# Antibody Fv variants against a bacterial ParE-like toxin domain-containing protein

Target, a ParE-like toxin domain-containing protein: MKIRRSASFFKDYKNLPAQIQIRADKQLLSLVENPKHPSLRIKKLRGTDIFEIRVTQGYRLTFKIEKEFLILRRIGTHDLLKQEGRR

Starting Fv, numbered sequentially along each chain: VH: EVQLVESGAEVKKPGSSVKVSCKASGDTRSYYVLSWVRQAPGQGLEWMGGILSNNGYTNYAQKFQGRVTITADESTSTAYMELSSLRSEDTAVYYCARRPLLFLLNYEELKISHVWGQGTTVTVSS VL: QSALTQPASVSGSLGQSVTISCTGSSSYIGDDNIVSWYQQHPGKAPNLMIYDSTRASGVSNRFSGSKSGNTASLTISGLQAEDEADYYCSSESETTPPVFGGGTKLTVL

The two are predicted to dock like this:
């Protein structure tokens, strides 16, 4: 599985607190190697092709799958998730 | 490939300070987490603190809060750990270690790499 | 006592498997904690073996890590003489800075 990141994801990630960046790296390693890892709490956002995983209690990460690529969309707080769920 | 070389051994008196350096060579990409870990003779590993290269944020173990300062000089690829108000219990080997921040390096494949310095012996004695 | 508890020593015979445990409260070993394993030979710097459930680059597949409840485990299969070393678990989370267990001396018989 190959990973691509959006420009938005790069900006989101770059501005995260240090411990969240470290946790995000770990969660994405798990997503690639073991997507059933229980800490991921993976779910599909209702009415979309966008998936969400848990980074920490307060932080989430969204992605979609296109062909052989896992495309990283956003990472941030719960307010980010409200934006990803809108059409 | 990154290599970390630490400064030489130090002998210090109680109440003084020590500053250990950790110089990186190899990959010029500069997004990483750098940590300092110490090990007293015959004892286990003890995390002291770390620094995030992309914004300079530091985090310190509560035990060392107020006595430890971690800095980085990107122009020389060198990090520093300074420990003040030294006491005999601070006699230890001091390691620097670093790991890349994977998603700031434009990776399509993820690999965990954790590089350690050779260790710096600091002896505190009267 | 340290926040992470490891047995002081374990032993195993060449070619067999051993498991080293690392136990802590839910604040130190839980769903949101990253538990790592380090190997240290005498006089050498530690070496990262397992980062949560992922082997570090270049680490043999004889090493595996798992976590269940409040216990993390390092399993080494096909024991070799060079596996004789000290092994440390560590834990960190968003709210808990890194902390190491007390270490386990592995003897290969």
């Amino acid at each position: 599985m190959k990973i691509r990141r959006s420009a938005s994801f790069f900006k989101d990630y770059k501005n995260l607190p240090a411990q969240i960046q470290i946790r995000a790296d770990k969660q994405l390693l798990s997503l690639v190697e073991n997507p059933k890892h229980p800490s991921l709490r993976i779910k599909k956002l209702r009415g979309t092709d966008i998936f969400e995983i848990r980074v920490t209690q307060g932080y989430r990460l969204t992605f979609k799958i296109e062909k052989e690529f896992l495309i990283l969309r956003r990472i941030g707080t719960h307010d980010l998730l409200k934006q990803e769920g809108r059409r | 490939e990154v290599q970390l070389v630490e400064s030489g051994a130090e002998v210090k008196k109680p109440g003084s300070s020590v500053k250990v350096s950790c110089k990186a060579s190899g990959d010029t990409r500069s997004y990483y987490v750098l940590s300092w870990v110490r090990q007293a003779p015959g004892q286990g590993l003890e995390w002291m603190g770390g620094i995030l290269s992309n914004n300079g944020y530091t985090n310190y173990a509560q035990k060392f809060q107020g006595r430890v300062t971690i800095t980085a000089d990107e122009s020389t690829s060198t990090a520093y750990m300074e420990l003040s108000s030294l006491r005999s219990e601070d006699t230890a080997v001091y390691y620097c270690a670093r790991r890349p921040l994977l998603f700031l390096l434009n990776y399509e494949e993820l690999k965990i790499s954790h590089v350690w310095g050779q260790g710096t012996t600091v002896t505190v004695s009267s | 006592q340290s926040a992470l508890t490891q047995p002081a020593s374990v032993s195993g015979s060449l070619g067999q498997s051993v498991t080293i445990s690392c136990t802590g409260s839910s604040s130190y070993i839980g769903d949101d904690n990253i538990v790592s394993w380090y190997q240290q030979h005498p006089g050498k710097a530690p070496n990262l073996m397992i980062y949560d459930s992922t082997r570090a680059s270049g680490v043999s597949n004889r090493f595996s890590g798992s976590k269940s409840g409040n216990t993390a485990s390092l399993t080494i299969s096909g024991l070799q003489a060079e596996d004789e070393a000290d092994y440390y678990c560590s834990s960190e989370s968003e709210t808990t800075p890194p902390v190491f267990g007390g270490g386990t001396k592995l003897t290969v018989l």

All structures and binding effects described here are predicted by computation, not measured.

## Heavy-chain loops and light-chain polar positions

Round 1 pairs heavy-chain N55V with light-chain T95H. N55 only grazes target L16, and T95 has no steady contact. Predicted binding is essentially unchanged, and the parent sequence stays. V55 brushes target K14 and H95 finds no steady partner, so both positions seem peripheral.

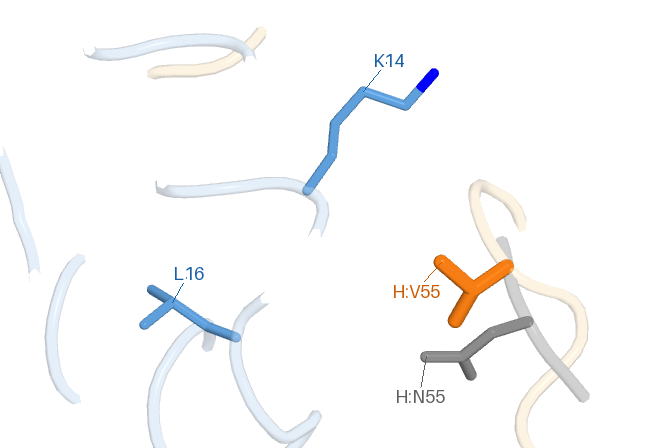
Heavy-chain N55V, with the old side chain gray, the new one orange, and target K14 and L16 blue. Dashes in these pictures mark polar contacts in a single prediction; a bond that most other predictions lack is treated as absent in the text.

Round 2 makes heavy-chain F103W and N106M. F103 lies against target F9, Y13, D25, L28 and L72, with a backbone hydrogen bond to target R5, which N106 skims. The pair is expected to reduce affinity and is dropped. The variant cannot be placed reliably, leaving the cause open.

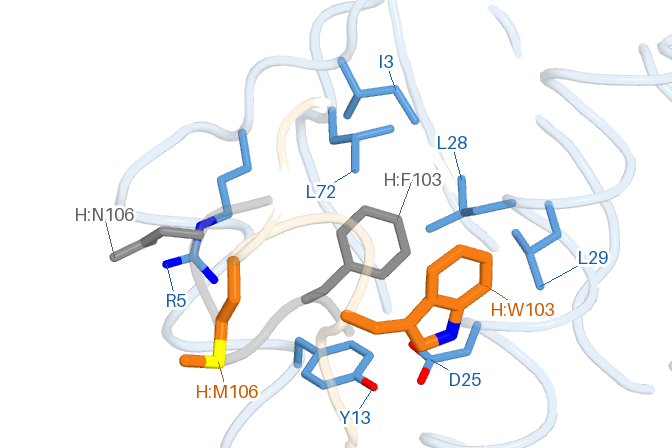
Heavy-chain F103W and N106M, overlaid on the parent pose near target R5, Y13, D25 and L28.

Round 3 tests light-chain D31G and D52Y. D31 makes a backbone hydrogen bond to target R23, and D52 a salt bridge with target K26. Predicted binding is weaker, so neither is kept. The modelled pose is uncertain, though losing acids beside basic target residues is a plausible cost.

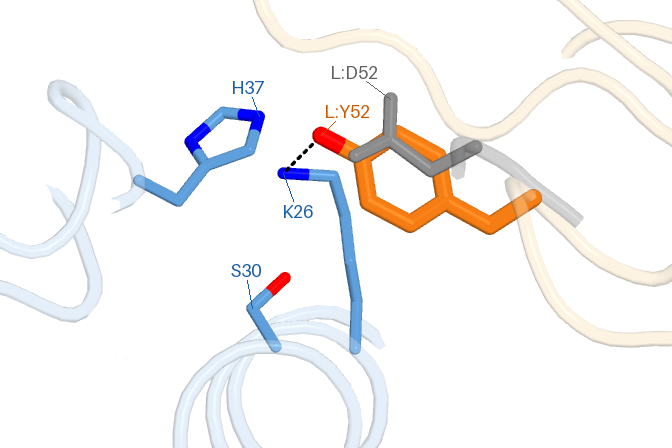
Light-chain D52Y with target K26, S30 and H37.

Round 4, heavy-chain Y107T, replaces a tyrosine in faint contact with target I3. Expected affinity holds level, and the parent sequence stands. T107 gains a backbone hydrogen bond to target R5, and the ring appears dispensable.

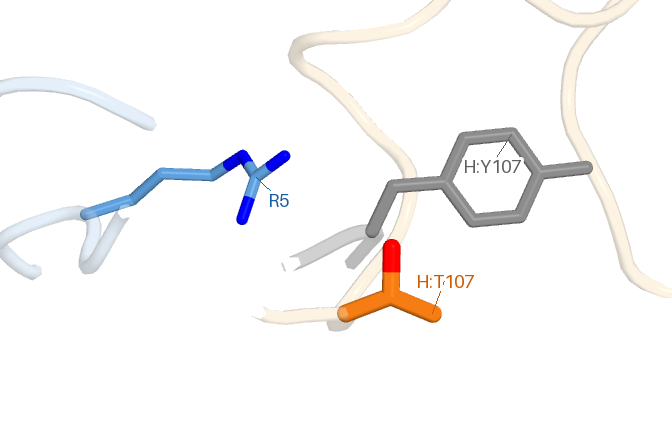
Heavy-chain Y107T beside target R5.

## CDR-H3 and the target's hydrophobic patch

Round 5 combines heavy-chain Y31Q and F103R. Y31 grazes target K14, while F103 occupies the patch around target F9, Y13 and L28. The variant is expected to be a much weaker binder and is discarded. No dependable pose emerges. Burying arginine among nonpolar groups is probably costly, but its effect is not isolated.

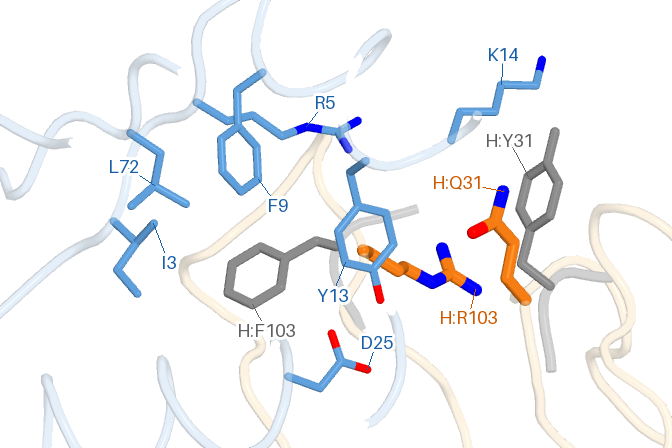
Heavy-chain F103R and Y31Q, overlaid on the parent pose near target F9, Y13, K14 and D25.

Round 6 changes the same phenylalanine alone, with heavy-chain F103L. This mutation is expected to enhance affinity and enters the parent sequence. L103 keeps most contacts, trades target L72 for A24, and adds a backbone hydrogen bond to target D25. Heavy-chain L105 and Y107 gain backbone bonds to target R5. Leucine may let the loop settle into better hydrogen bonding while still covering the patch.

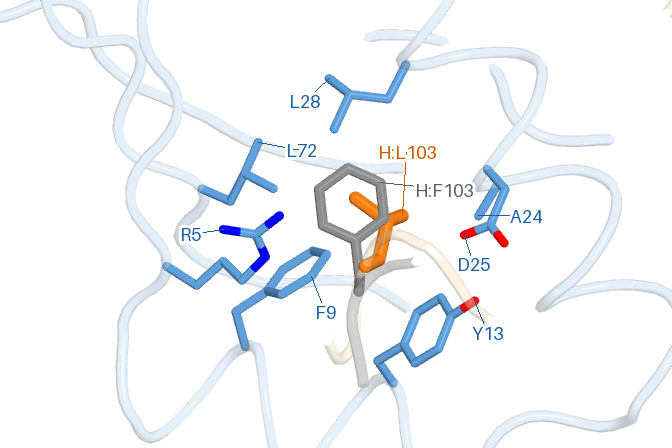
Heavy-chain F103L among target R5, F9, Y13, A24, D25, L28 and L72.

Round 7 introduces heavy-chain L104D and E108D. L104 rests on target F10, Y13 and K14, while E108 touches target K2 and pairs backbones with target I3. Predicted binding weakens, and both are dropped. D104 and D108 merely brush target R5 and I3, respectively. Lost nonpolar cover and lost backbone pairing could each contribute.

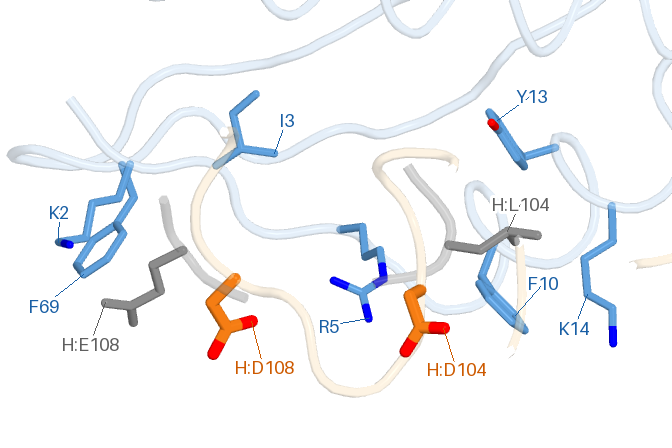
Heavy-chain L104D and E108D with target K2, I3, F10, Y13 and K14.

## CDR-L2 and CDR-H2 along the target helix

Round 8 joins heavy-chain Y107T to light-chain T54L. Y107 has a backbone hydrogen bond to target R5, and T54 hydrogen-bonds to target E33. Predicted binding is stronger, and both carry forward. T107 keeps its bond, while L54 lies across target L29, S30 and E33. That packing may help, since Y107T alone is neutral in round 4, but the parent sequence has since changed.

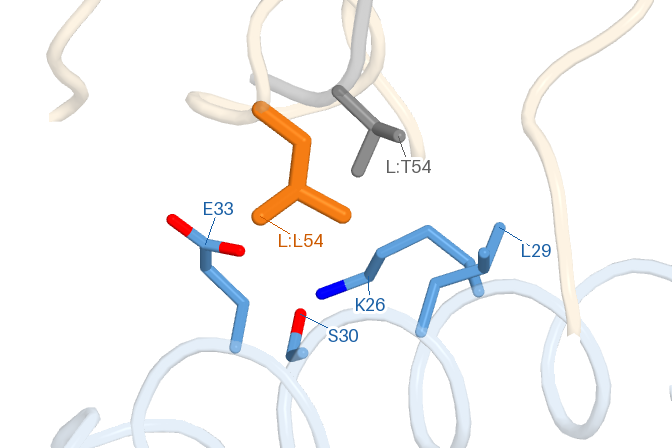
Light-chain T54L with target K26, L29, S30 and E33.

In round 9, light-chain D52R replaces an aspartate that forms salt bridges with target R23 and K26. It is expected to reduce affinity sharply and is rejected. R52 pairs with target E33 instead, and heavy-chain V33 and R99 lose target I22. Reversing the charge beside two basic residues likely costs more than new salt bridges return.

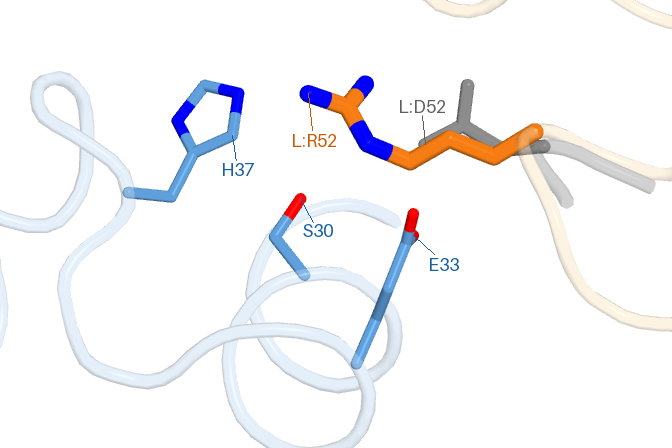
Light-chain D52R near target S30, E33 and H37, with the parent overlaid on the new pose.

Round 10 makes heavy-chain L52F and light-chain L54T. L52 touches target A18, and L54 covers target L29, S30 and E33. The result is expected to be a stronger binder and becomes the parent sequence. F52 spans target A18 and I22, T54 regains its bond to target E33, and heavy-chain Y31 and N54 gain hydrogen bonds to target K14. The ring's wider reach is a plausible reason, although neither mutation is tested alone.

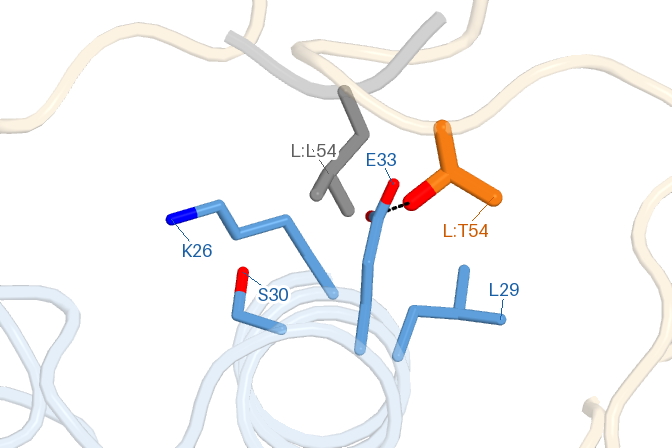
Light-chain L54T with target K26, L29, S30 and E33.

Round 11 tries heavy-chain T58I at a position without steady target contact. Predicted binding is weaker, so threonine stays. I58 has no steady partner either, and direct contacts do not explain the result. Heavy-chain N54 loses its bond to the target K14 backbone, suggesting an indirect effect on CDR-H2.

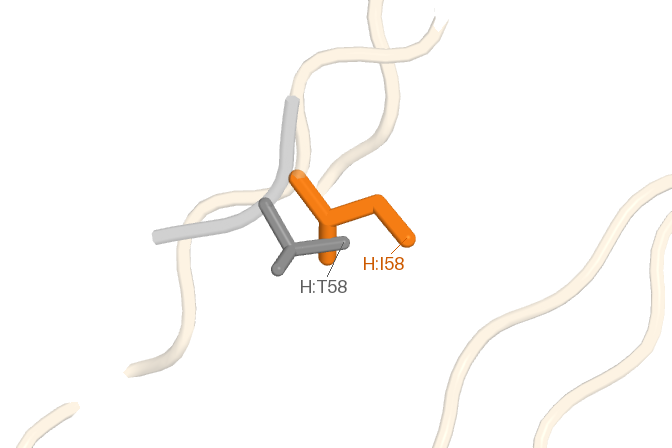
Heavy-chain T58I, with no target residue close enough to draw.

## CDR-H3 near target I3, L28 and L29

Round 12, heavy-chain L110H, alters a leucine nestled against target I3, L28 and L29. The mutation is expected to reduce affinity and is set aside. H110 retains only I3, probably because a polar ring suits this aliphatic surface poorly.

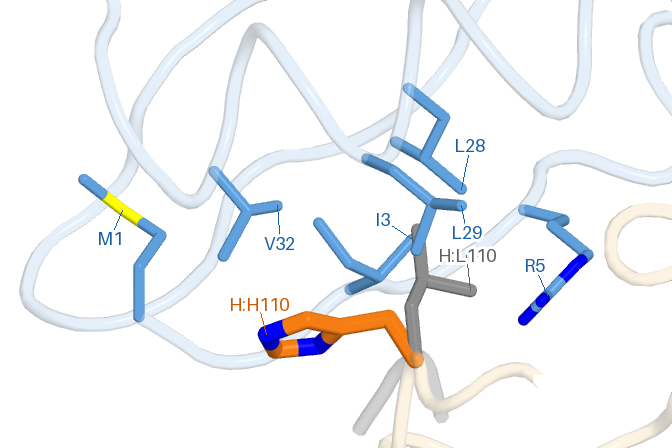
Heavy-chain L110H with target I3, L28, L29 and V32.

Round 13 combines heavy-chain L105Y and L110E. L105 makes a backbone hydrogen bond to target R5, and L110 covers the same aliphatic surface. Predicted binding is far weaker, and neither is kept. The pose shifts: Y105 loses steady contact, E110 forms a salt bridge with target R5, and heavy-chain L102 stops packing against target D25 and L29. Charge at 110 is a likely cause given round 12, though L105Y may contribute.

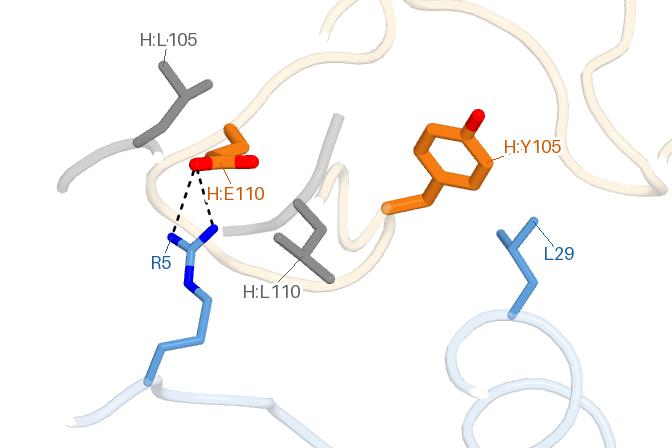
Heavy-chain L110E and L105Y near target R5 and L29, with the parent overlaid on the new pose.

Round 14 pairs heavy-chain L103W with light-chain E92Y. L103 sits among target F9, Y13, A24, D25 and L28, and E92 skims target I22. Expected affinity is about the same, so the parent sequence remains. W103 extends to target I3, L29, V32 and L72, and Y92 rests on target I22, but heavy-chain positions 102 and 103 lose their backbone bonds to target D25. Extra packing may offset the lost bonds.

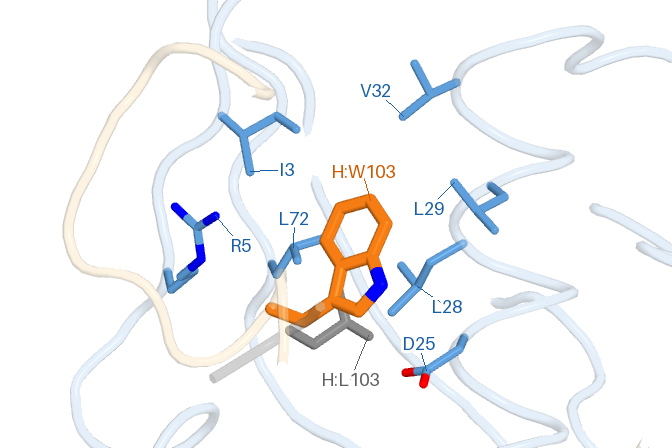
Heavy-chain L103W with target I3, D25, L28, L29, V32 and L72.

## The interface rim and the CDR-H3 core

Round 15 makes light-chain N33E, where asparagine lightly touches target R23. Predicted binding hardly moves, and the mutation is not adopted. The glutamate is equally marginal, apparently not placed to form a salt bridge.

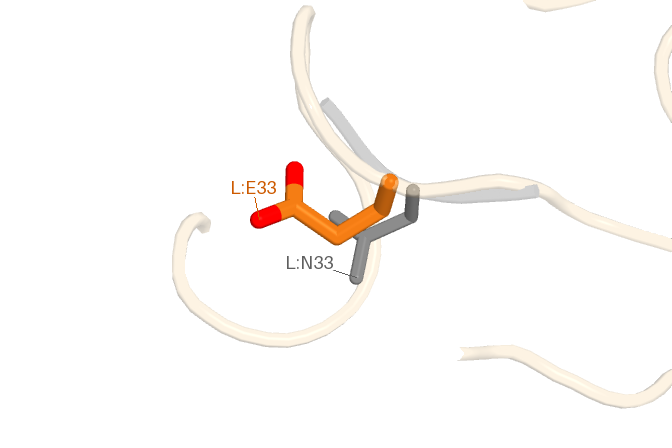
Light-chain N33E, with no target residue near enough to show.

Round 16 tests heavy-chain P100Y with light-chain T54H. P100 grazes target D25, and T54 hydrogen-bonds to target E33. This variant is expected to be a weaker binder and is dropped. Y100 remains marginal, while H54 contacts target L29, S30 and E33, hydrogen-bonding to the latter two. These gains do not explain the decline; losing proline's constraint on CDR-H3 might.

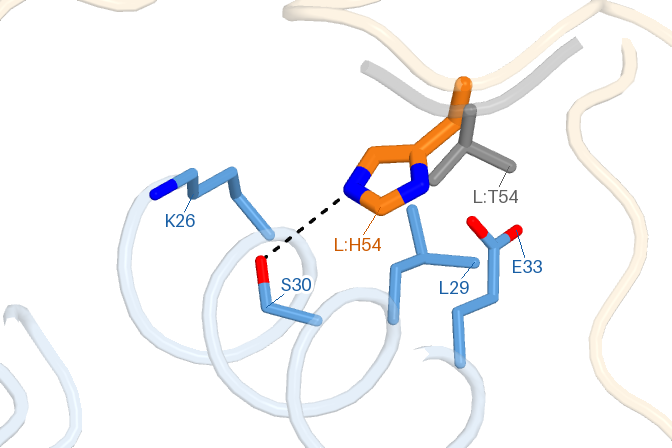
Light-chain T54H with target K26, L29, S30 and E33.

Round 17 introduces heavy-chain Y57V and L103F. Y57 lies on target A18 and hydrogen-bonds to target Q19, while L103 fills the hydrophobic patch. The pair is expected to reduce affinity greatly and is rejected. V57 has no steady contact, and F103 lacks the backbone bond to target D25. Round 6 suggests phenylalanine explains some of the loss, and removing the tyrosine probably adds to it.

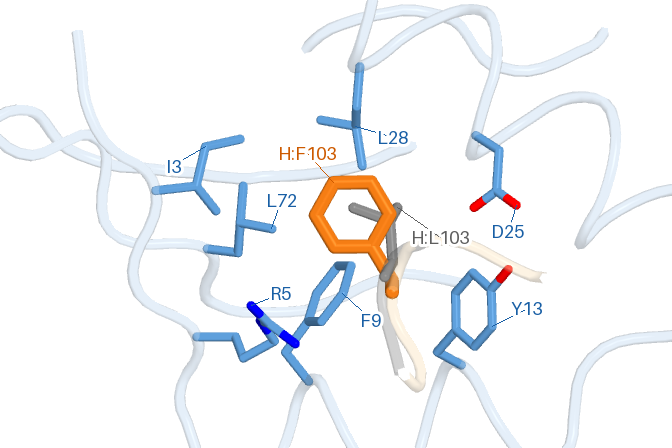
Heavy-chain L103F with target R5, F9, Y13, D25, L28 and L72.

Round 18, heavy-chain L104E, replaces a leucine resting on target Y13. Predicted binding is much weaker, so leucine stays. E104 only brushes target R5, and heavy-chain Y31 and N54 lose contacts with target K14. As with aspartate in round 7, an acid seems a poor substitute for nonpolar contact with this ring.

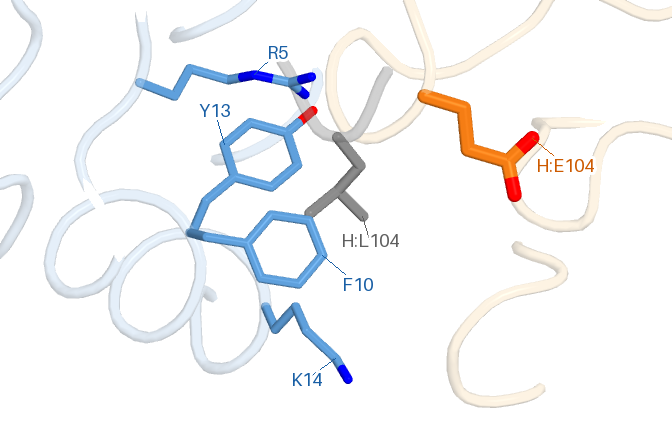
Heavy-chain L104E with target R5, F10, Y13 and K14.

## The whole interface

The best design comes from round 10 and differs from the start by heavy-chain L52F, F103L and Y107T. Its interface is modelled confidently, and its predicted binding is far stronger than that of the starting Fv.

Final sequence: VH: EVQLVESGAEVKKPGSSVKVSCKASGDTRSYYVLSWVRQAPGQGLEWMGGIFSNNGYTNYAQKFQGRVTITADESTSTAYMELSSLRSEDTAVYYCARRPLLLLLNTEELKISHVWGQGTTVTVSS VL: QSALTQPASVSGSLGQSVTISCTGSSSYIGDDNIVSWYQQHPGKAPNLMIYDSTRASGVSNRFSGSKSGNTASLTISGLQAEDEADYYCSSESETTPPVFGGGTKLTVL

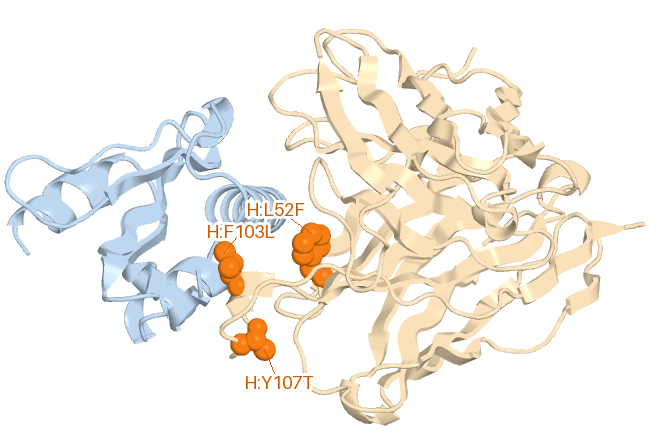
The final complex, with the target pale blue, the binder pale orange, and side chains that differ from the start as orange spheres.

The predictions favor a hydrophobic CDR-H3, with heavy-chain leucines at 103 against target F9, Y13 and L28, at 104 against target Y13, and at 110 against target I3, L28 and L29. Backbone hydrogen bonds from this loop to target I3, R5 and D25 accompany the packing. At heavy-chain 103, leucine outranks phenylalanine, while tryptophan keeps pace in a variant that also carries light-chain E92Y.

Around that core, the predictions favor aromatics at heavy-chain 52 and 57 near target A18, and an acid at light-chain 52 facing target K26. Light-chain 54 appears to accept threonine or leucine. They disfavor acids at heavy-chain 104, polar or charged residues at heavy-chain 110, isoleucine at heavy-chain 58, a positive charge at light-chain 52, and probably arginine at heavy-chain 103.